The binder covered a patch of HupF, a hydrogenase assembly protein from Ktedonobacterales, where strands and loops presented leucine, valine and isoleucine side chains, bordered by a histidine and several aspartates.

Target sequence: MSKQQCHRNDEHCITCSDEAWPGRILTIDSEAGLAIVQAEQADEEAEVDITLLDQIEPGTQVLVHGGVAISTLEDVLE

The starting design was a helical minibinder of 81 residues: MKDLIKLYIKRLRKLARKVKKKKKKKKKKGDDEGVIKTIENILDSLDDIEKETESGKASPSELIERIIRLLNKLKKIIKQD

Predicted structure:
């Protein structure tokens, strides 16, 4: 059973992987704790839980894992 | 995966401490005693997860599952006001 669990091009789908990926926030729904995030390394957008982040605005670069924004890239790089 | 777990823990601690501080400002009402204890238990569980991450004993997916459960618990506390 080697092999292939990927029947769509999901390994090329960075938002579906178990790895964290960098994204940029397009829109924010602070009431829902959600944002639409554009992946920086792919032509994909995802709806992402931003509950863990504070005082962010559209254009902010974030690190996303499992549908959750876990840090801004600025905080990670410090 | 260790780096990812550490980021989750860092952020969840920050959020839990913020929520705890906000609840303590309203401490005149006894309703908040149980909530503050729950937040403290979340922080203790994060400490346990951090130790298990450093030791390498538990699987990363198991540790992330536990973290997500703590996040959901904290989200419920935030929404109860």
């Amino acid at each position: 059973m080697s092999k292939q669990q990927c029947h769509r091009n999901d390994e090329h789908c960075i938002t579906c992987s178990d790895e964290a990926w960098p994204g940029r926030i397009l829109t924010i729904d602070s009431e829902a704790g959600l944002a639409i995030v554009q992946a920086e390394q792919a032509d994909e957008e995802a709806e992402v839980d931003i509950t863990l982040l504070d005082q962010i605005e559209p254009g902010t670069q974030v690190l996303v894992h499992g549908g959750v924004a876990i840090s801004t890239l600025e905080d990670v790089l410090e | 995966m260790k780096d990812l777990i550490k980021l989750y823990i860092k952020r969840l601690r920050k959020l839990a401490r913020k929520v705890k501080k906000k609840k303590k400002k309203k401490k005149k009402k006894g309703d908040d005693e149980g909530v503050i204890k729950t937040i403290e238990n979340i922080l203790d569980s994060l400490d346990d997860i951090e130790k298990e991450t450093e030791s390498g004993k538990a699987s990363p997916s198991e540790l992330i599952e536990r973290i997500i459960r703590l996040l959901n618990k904290l989200k419920k506390i935030i929404k109860q006001d």

All structures and outcomes described here were predicted computationally, and none was tested experimentally. Each step mutated the parent sequence, meaning the best design up to that point. Throughout, a "position" belongs to the binder, while a letter with a number, such as H65, names a target residue.

## Step 1: Positions 4, 8 and 75

The first mutations were L to I at position 4, Y to H at position 8 and K to R at position 75. The leucine had touched H65 and I70, and the lysine had paired with D49. The tyrosine had lain against L52, H65, V68 and I70, hydrogen bonding to the backbone and side chain of H65.

Predicted binding was greatly reduced, and the binder could not be placed reliably. The shorter histidine may have failed to span the tyrosine's site.

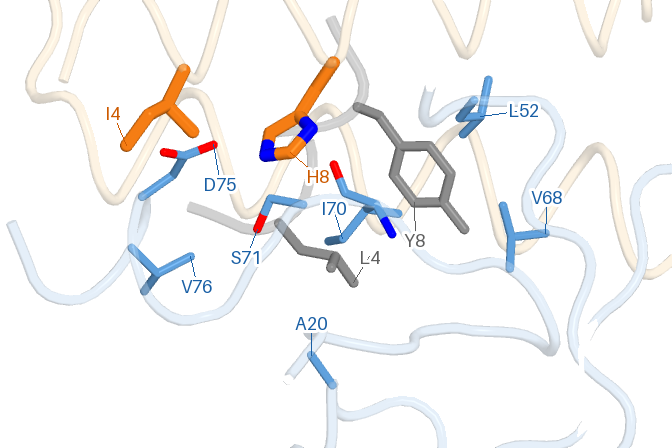
Y to H at position 8 and L to I at position 4 (old side chains gray, new orange), with target residues including L52, V68 and I70 in blue. These views use one predicted model apiece and draw its polar contacts as dashes; only those that persist from model to model count as bonds in the text.

## Step 2: Positions 8, 11 and 71

This step combined Y to Q at position 8, R to S at position 11 and L to Y at position 71. Near the tyrosine, the arginine had bonded to I70, S71 and D75, while the leucine had covered T51, L52 and V68.

A large predicted loss followed, with no dependable complex. Removing one ring and adding another probably spoiled the fit around L52.

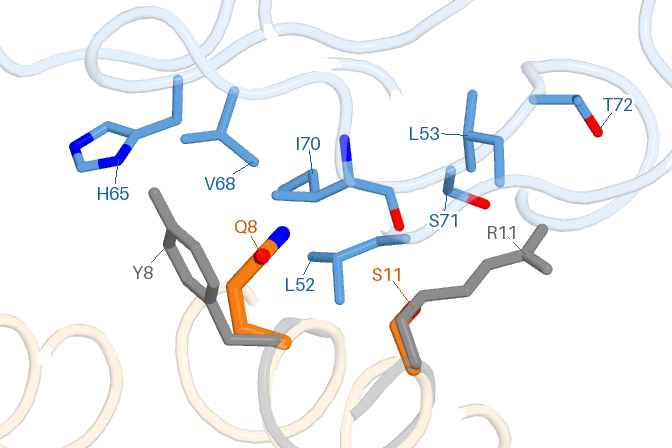
Y to Q at position 8 and R to S at position 11, overlaid on the parent pose near L52, H65 and I70.

## Step 3: Positions 7, 15 and 71

Three leucines changed: L to M at position 7, L to S at position 15 and L to I at position 71. The first had touched I70, the second T51, and the third T51, L52 and V68.

Predicted binding was sharply reduced, leaving the new contacts uncertain. Serine offers little nonpolar surface, and isoleucine branches closer to the backbone than leucine, so either could have loosened the packing.

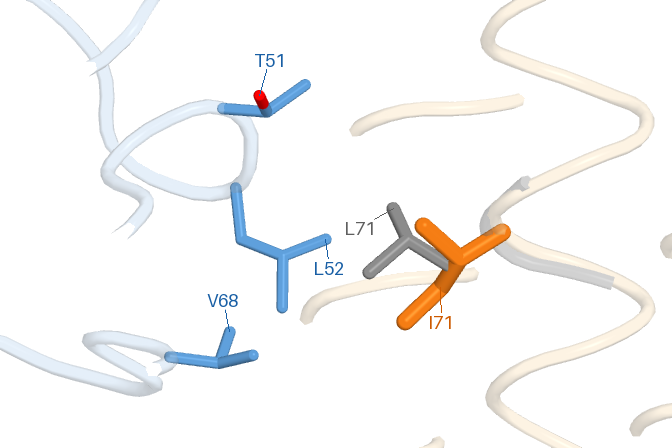
L to I at position 71, overlaid on the parent pose beside T51, L52 and V68.

## Step 4: Positions 7 and 68

The mutations were L to I at position 7, which rested on I70 from the first helix, and I to R at position 68, a third-helix site without steady target contact.

Predicted binding was improved, and both entered the parent sequence. Isoleucine still touched I70, and the new arginine hydrogen bonded to the backbones of H65 and G66, although position 11 lost its bond to I70. A long donor reaching backbone oxygens plausibly helped, but neither mutation was tried alone.

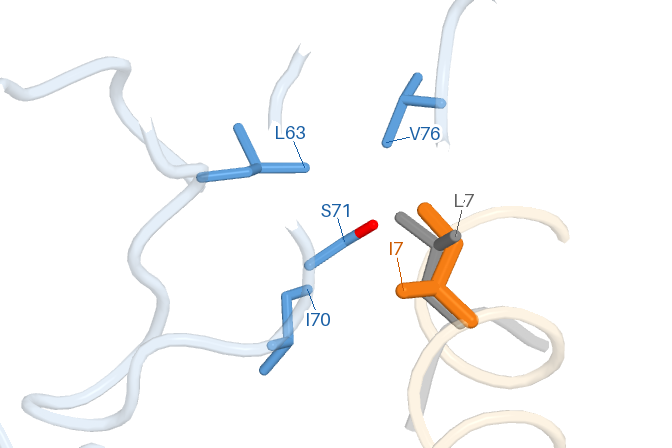
L to I at position 7, near L63, I70 and V76.

## Step 5: Positions 4, 14 and 64

Next came L to K at position 4, K to E at position 14 and I to Y at position 64. The leucine and isoleucine had both contacted H65, while the lysine had only grazed D54.

The result was a large predicted loss, with no trustworthy placement. Charge or bulk may have disturbed the packing around H65, and glutamate may have repelled D54.

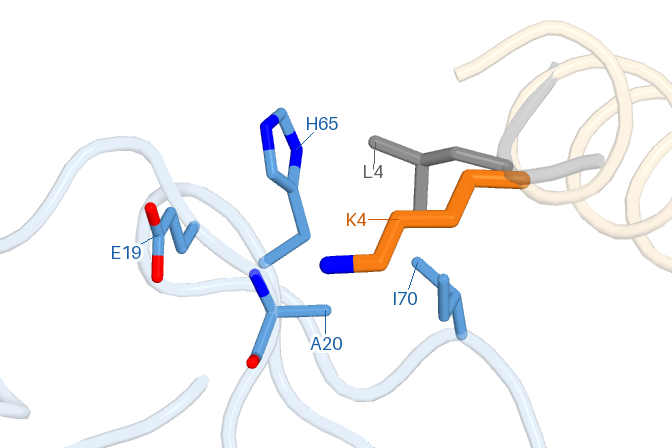
L to K at position 4, overlaid on the parent pose near H65 and I70.

## Step 6: Positions 11, 65 and 68

This variant carried R to Q at position 11, E to S at position 65 and R to K at position 68. Position 11 had paired with D75, position 65 had lacked a steady partner, and position 68 had bonded to H65 and G66.

Predicted binding was essentially unchanged, so the parent sequence stayed. Glutamine touched L52 and bonded to the I70 backbone, while lysine bonded to G66 and touched V68. The D75 salt bridge therefore appeared replaceable.

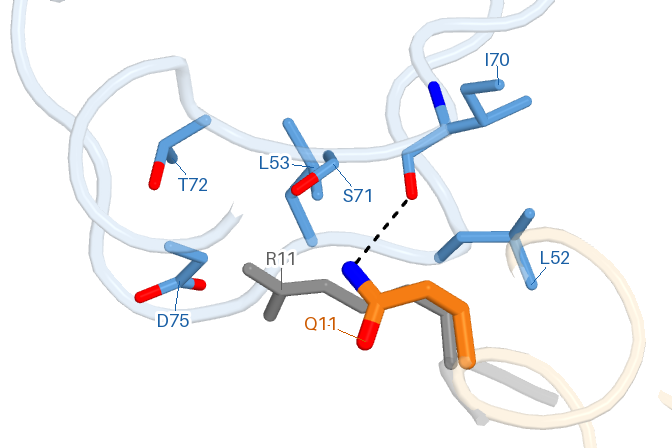
R to Q at position 11, near L52, I70 and D75.

## Step 7: Positions 8, 18 and 64

The mutations were Y to R at position 8, K to L at position 18 and I to L at position 64. The tyrosine and isoleucine had contacted H65, and the lysine had formed a salt bridge with D54.

Predicted binding was heavily reduced, and no reliable arrangement emerged. Leucine cannot pair with an aspartate, and flexible arginine was probably a poor substitute for a ring on nonpolar surface.

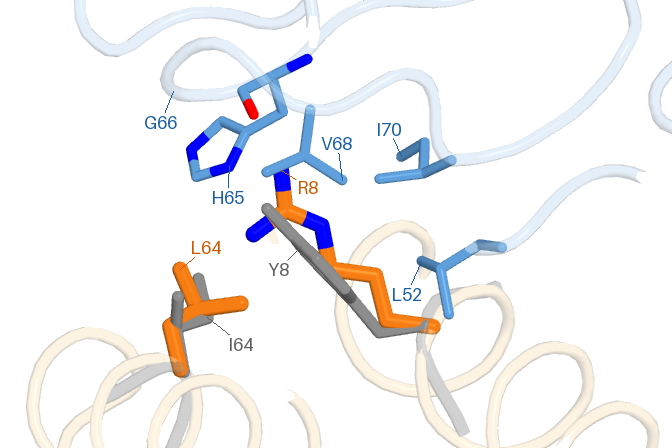
Y to R at position 8 and I to L at position 64, overlaid on the parent pose near L52, H65 and I70.

## Step 8: Positions 11, 18, 48 and 74

Here R to Q at position 11 accompanied K to R at position 18, D to E at position 48 and L to M at position 74. The first two sites had paired with D75 and D54 respectively; the others had no steady target contact.

The outcome was a predicted gain, and all four were carried forward. Glutamine lay against L52 and S71, while arginine kept the D54 salt bridge and also packed against that residue. Its broad guanidinium group may have contributed, though its effect was not isolated.

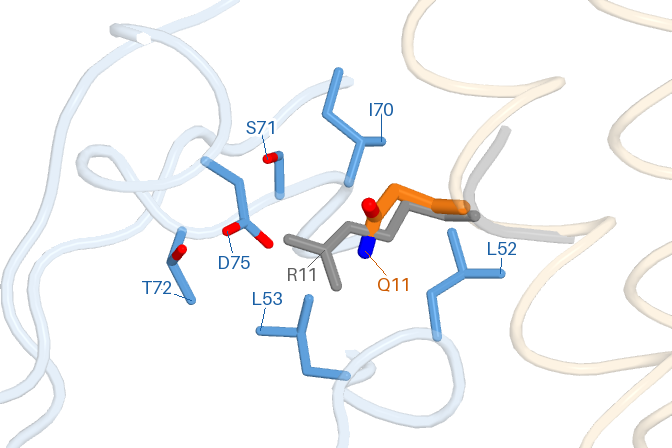
R to Q at position 11, near L52, S71 and D75.

## Step 9: Positions 4, 15 and 75

This step made L to Q at position 4, L to M at position 15 and K to T at position 75. Position 4 had touched H65 and I70, position 15 had touched T51 and L52, and the lysine had paired with D49.

The predicted loss was large, and the interface could not be resolved. Threonine could not preserve the salt bridge, and glutamine may have been too polar for its site.

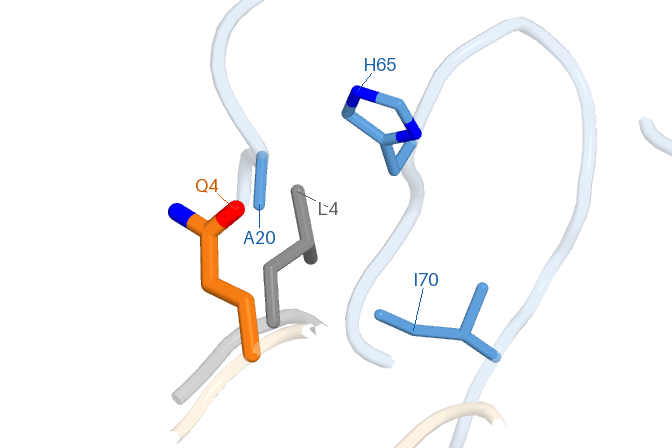
L to Q at position 4, overlaid on the parent pose near A20, H65 and I70.

## Step 10: Positions 2, 5 and 40

The mutations K to L at position 2, I to V at position 5 and E to K at position 40 all replaced residues with no consistent target contact.

Predicted binding was improved, and this variant became the parent sequence. None of the new residues engaged the target steadily, and position 4 lost its contact with I70, so the contacts did not explain the gain.

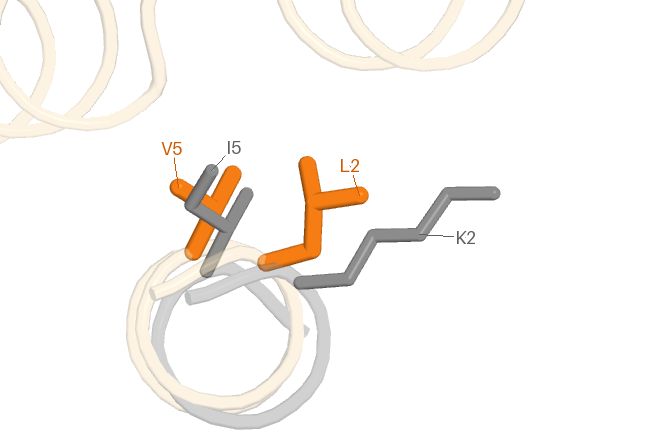
K to L at position 2 and I to V at position 5, with no target residue near enough to draw.

## Step 11: Positions 1, 11 and 68

This variant combined M to R at position 1, Q to F at position 11 and R to Y at position 68. The methionine had no regular partner, the glutamine had touched L52, and the arginine had bonded to the G66 backbone.

Predicted binding was greatly reduced, with no credible docking. Rigid rings may have fitted poorly where flexible polar chains had served.

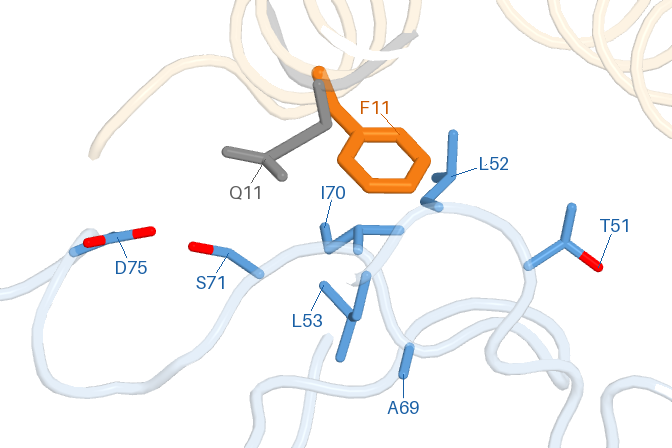
Q to F at position 11, overlaid on the parent pose near L52, I70 and S71.

## Step 12: Positions 27, 34 and 80

The mutations were K to E at position 27 in a loop, G to E at position 34 in the second helix and Q to N at position 80 in the third. None of these sites had steadily touched the target.

A predicted gain brought all three into the parent sequence. No new contacts accounted for it, although replacing glycine might have steadied the helix, and the glutamates might have offset the binder's lysine-rich stretch.

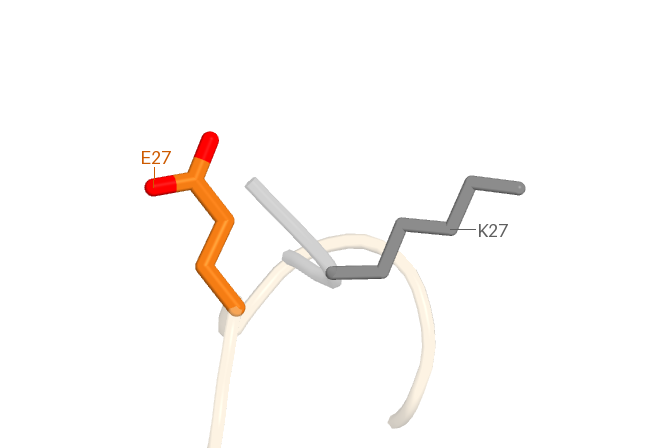
K to E at position 27, with no target residue near enough to draw.

## Step 13: Positions 8, 68 and 71

Next were Y to R at position 8, R to T at position 68 and L to V at position 71. The tyrosine and arginine had both hydrogen bonded to H65, and the leucine had covered L52 and V68.

A large predicted loss left the binder without a clear placement. The ring was gone, and threonine and valine were probably too short to reach the former partners.

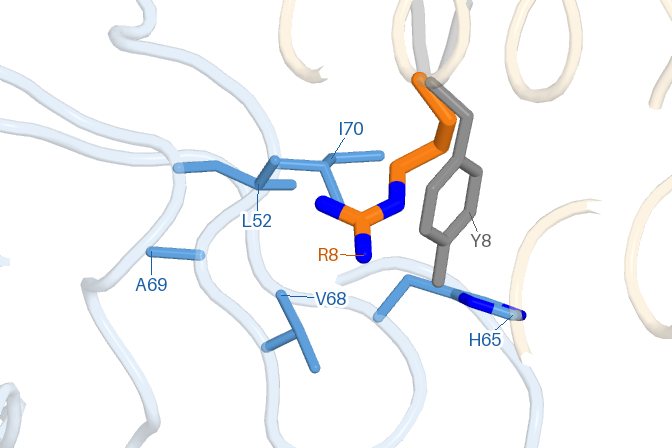
Y to R at position 8, overlaid on the parent pose near L52, H65 and I70.

## Step 14: Positions 8, 18 and 68

This step made Y to F at position 8, R to F at position 18 and R to A at position 68. The tyrosine had bonded to H65, the first arginine to D54, and the second to H65 and G66.

Predicted binding was strongly reduced, and the new contacts were indeterminate. Each mutation removed a polar bonding group, which together offered a likely explanation.

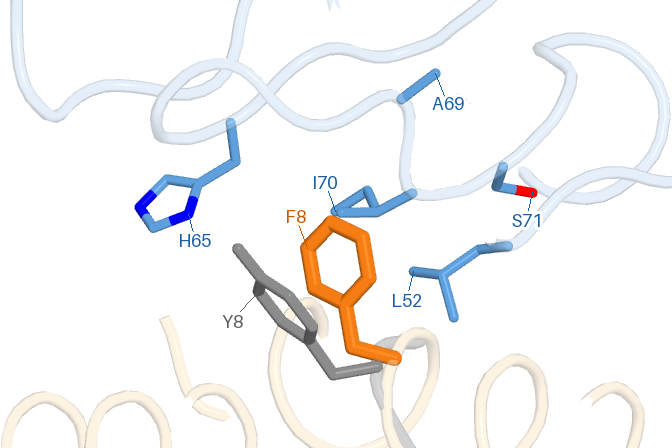
Y to F at position 8, overlaid on the parent pose near L52, H65 and I70.

## Step 15: Positions 7, 15, 71 and 75

The mutations were I to A at position 7, L to F at position 15, L to A at position 71 and K to M at position 75. Between them, the three nonpolar residues had covered I70, L52 and V68, while the lysine had paired with D49.

This gave a large predicted loss and no convincing complex. The alanines probably left gaps, and methionine lacked the charge to complement D49.

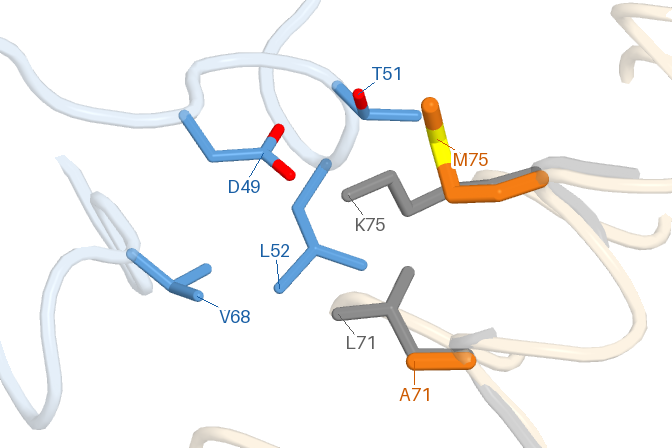
K to M at position 75 and L to A at position 71, overlaid on the parent pose near D49, L52 and V68.

## Step 16: Positions 4, 18, 68 and 75

This variant carried L to I at position 4, R to K at position 18, R to I at position 68 and K to G at position 75. Their former partners included H65, D54, G66 and D49, respectively.

Predicted binding was severely reduced, and the binder's location was uncertain. Lysine had served at position 18 and isoleucine at position 68 in the starting design, so those reversions may have undone earlier gains, while glycine could not pair with D49.

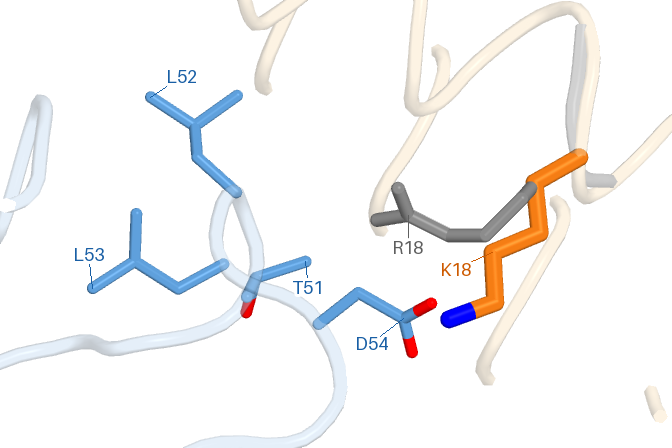
R to K at position 18, overlaid on the parent pose near L52 and D54.

## Step 17: Positions 7, 12 and 64

The mutations were I to V at position 7, L to E at position 12 and I to M at position 64. The old residues had rested on I70, L52 and H65, respectively.

The predicted loss was large, although a complex was still modelled. Valine touched I70 and glutamate touched L52, but methionine only brushed H65. Position 68 stopped packing against G66, while position 15 gained contact with T51. Placing a charge against nonpolar L52 was a likely cost.

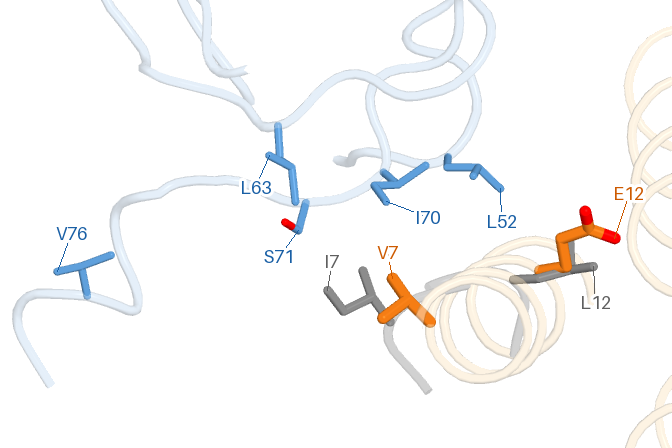
I to V at position 7 and L to E at position 12, near L52 and I70.

## Step 18: Positions 2, 68, 75 and 78

Here L to D at position 2 joined R to E at position 68, K to M at position 75 and I to Y at position 78. Positions 2 and 78 had only skimmed the target, whereas the arginine had bonded to H65 and G66, and the lysine to D49.

Predicted binding was greatly reduced, with no reliable geometry. Glutamate cannot donate hydrogen bonds to backbone oxygens, and the loss of positive charge probably suited this acidic target poorly.

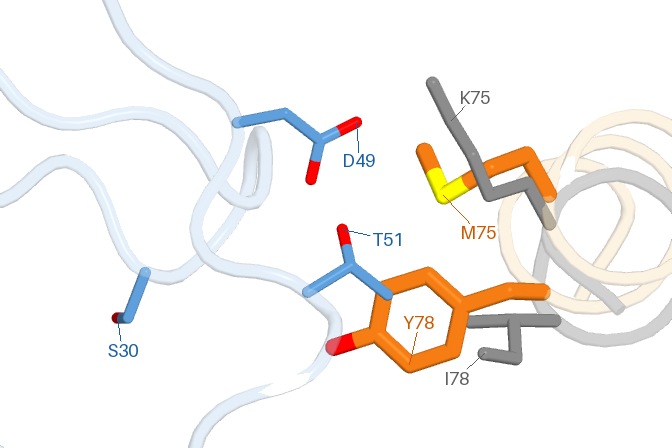
K to M at position 75 and I to Y at position 78, near S30, D49 and T51.

## Step 19: Positions 2, 8 and 18

The mutations were L to T at position 2, Y to F at position 8 and R to K at position 18. The leucine had grazed L63 and V76, the tyrosine had bonded to H65, and the arginine had paired with and lain against D54.

A large predicted loss resulted. Phenylalanine touched L52 and I70 but no longer engaged H65, lysine kept only the salt bridge, and threonine had no steady partner. Position 15 also lost contact with L52. The missing tyrosine hydroxyl was a plausible cause, though position 8 was never mutated alone.

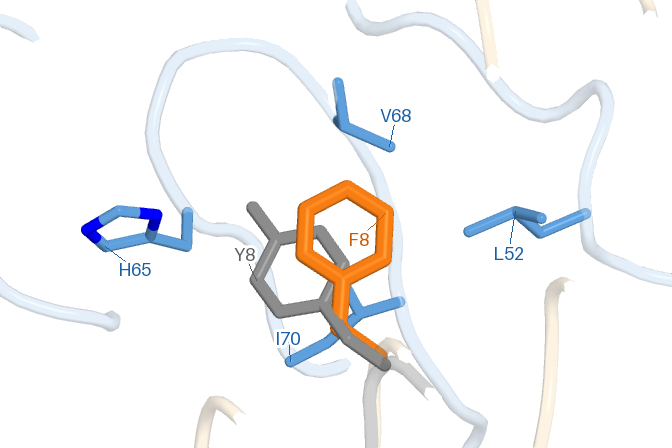
Y to F at position 8, near L52, H65, V68 and I70.

## The resulting design

The best design came from step 12 and also carried the mutations of steps 4, 8 and 10: MLDLVKIYIKQLRKLARRVKKKKKKKEKKGDDEEVIKTIKNILDSLDEIEKETESGKASPSELIERIRRLLNKMKKIIKND

Its predicted binding was greatly improved over the start, and its interface was modelled with confidence.

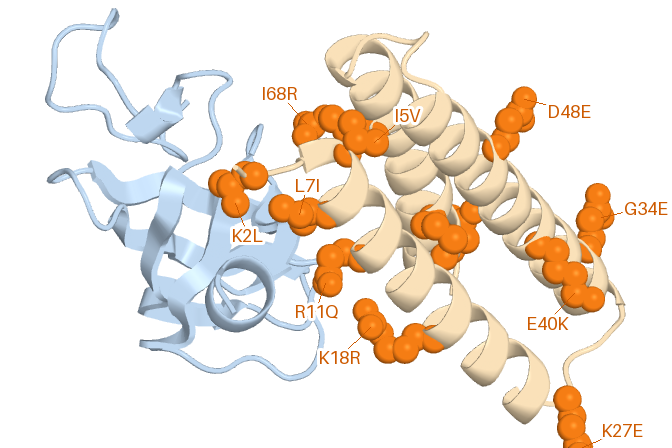
The final complex, with the target pale blue, the binder pale orange and side chains that differ from the start as orange spheres.

The predictions favored a nonpolar center built from the binder's first and third helices. Leucines at positions 12, 15 and 71 covered L52, isoleucine at position 7 met I70, and leucine at position 4 and isoleucine at position 64 rested against H65. Tyrosine at position 8 combined packing with hydrogen bonds to H65, and every variant lacking it showed a large predicted loss.

Around that center, the predictions favored long, positively charged side chains: arginine at position 68 for the backbone of H65 and G66, arginine at position 18 for D54, and lysine at position 75 for D49. Glutamine sufficed at position 11. Because mutations always came in groups, these preferences remained inferences, but they argued against adding charge to the nonpolar center, shrinking its side chains, placing rings at position 11 or 68, or removing the positive charges facing D49 and D54.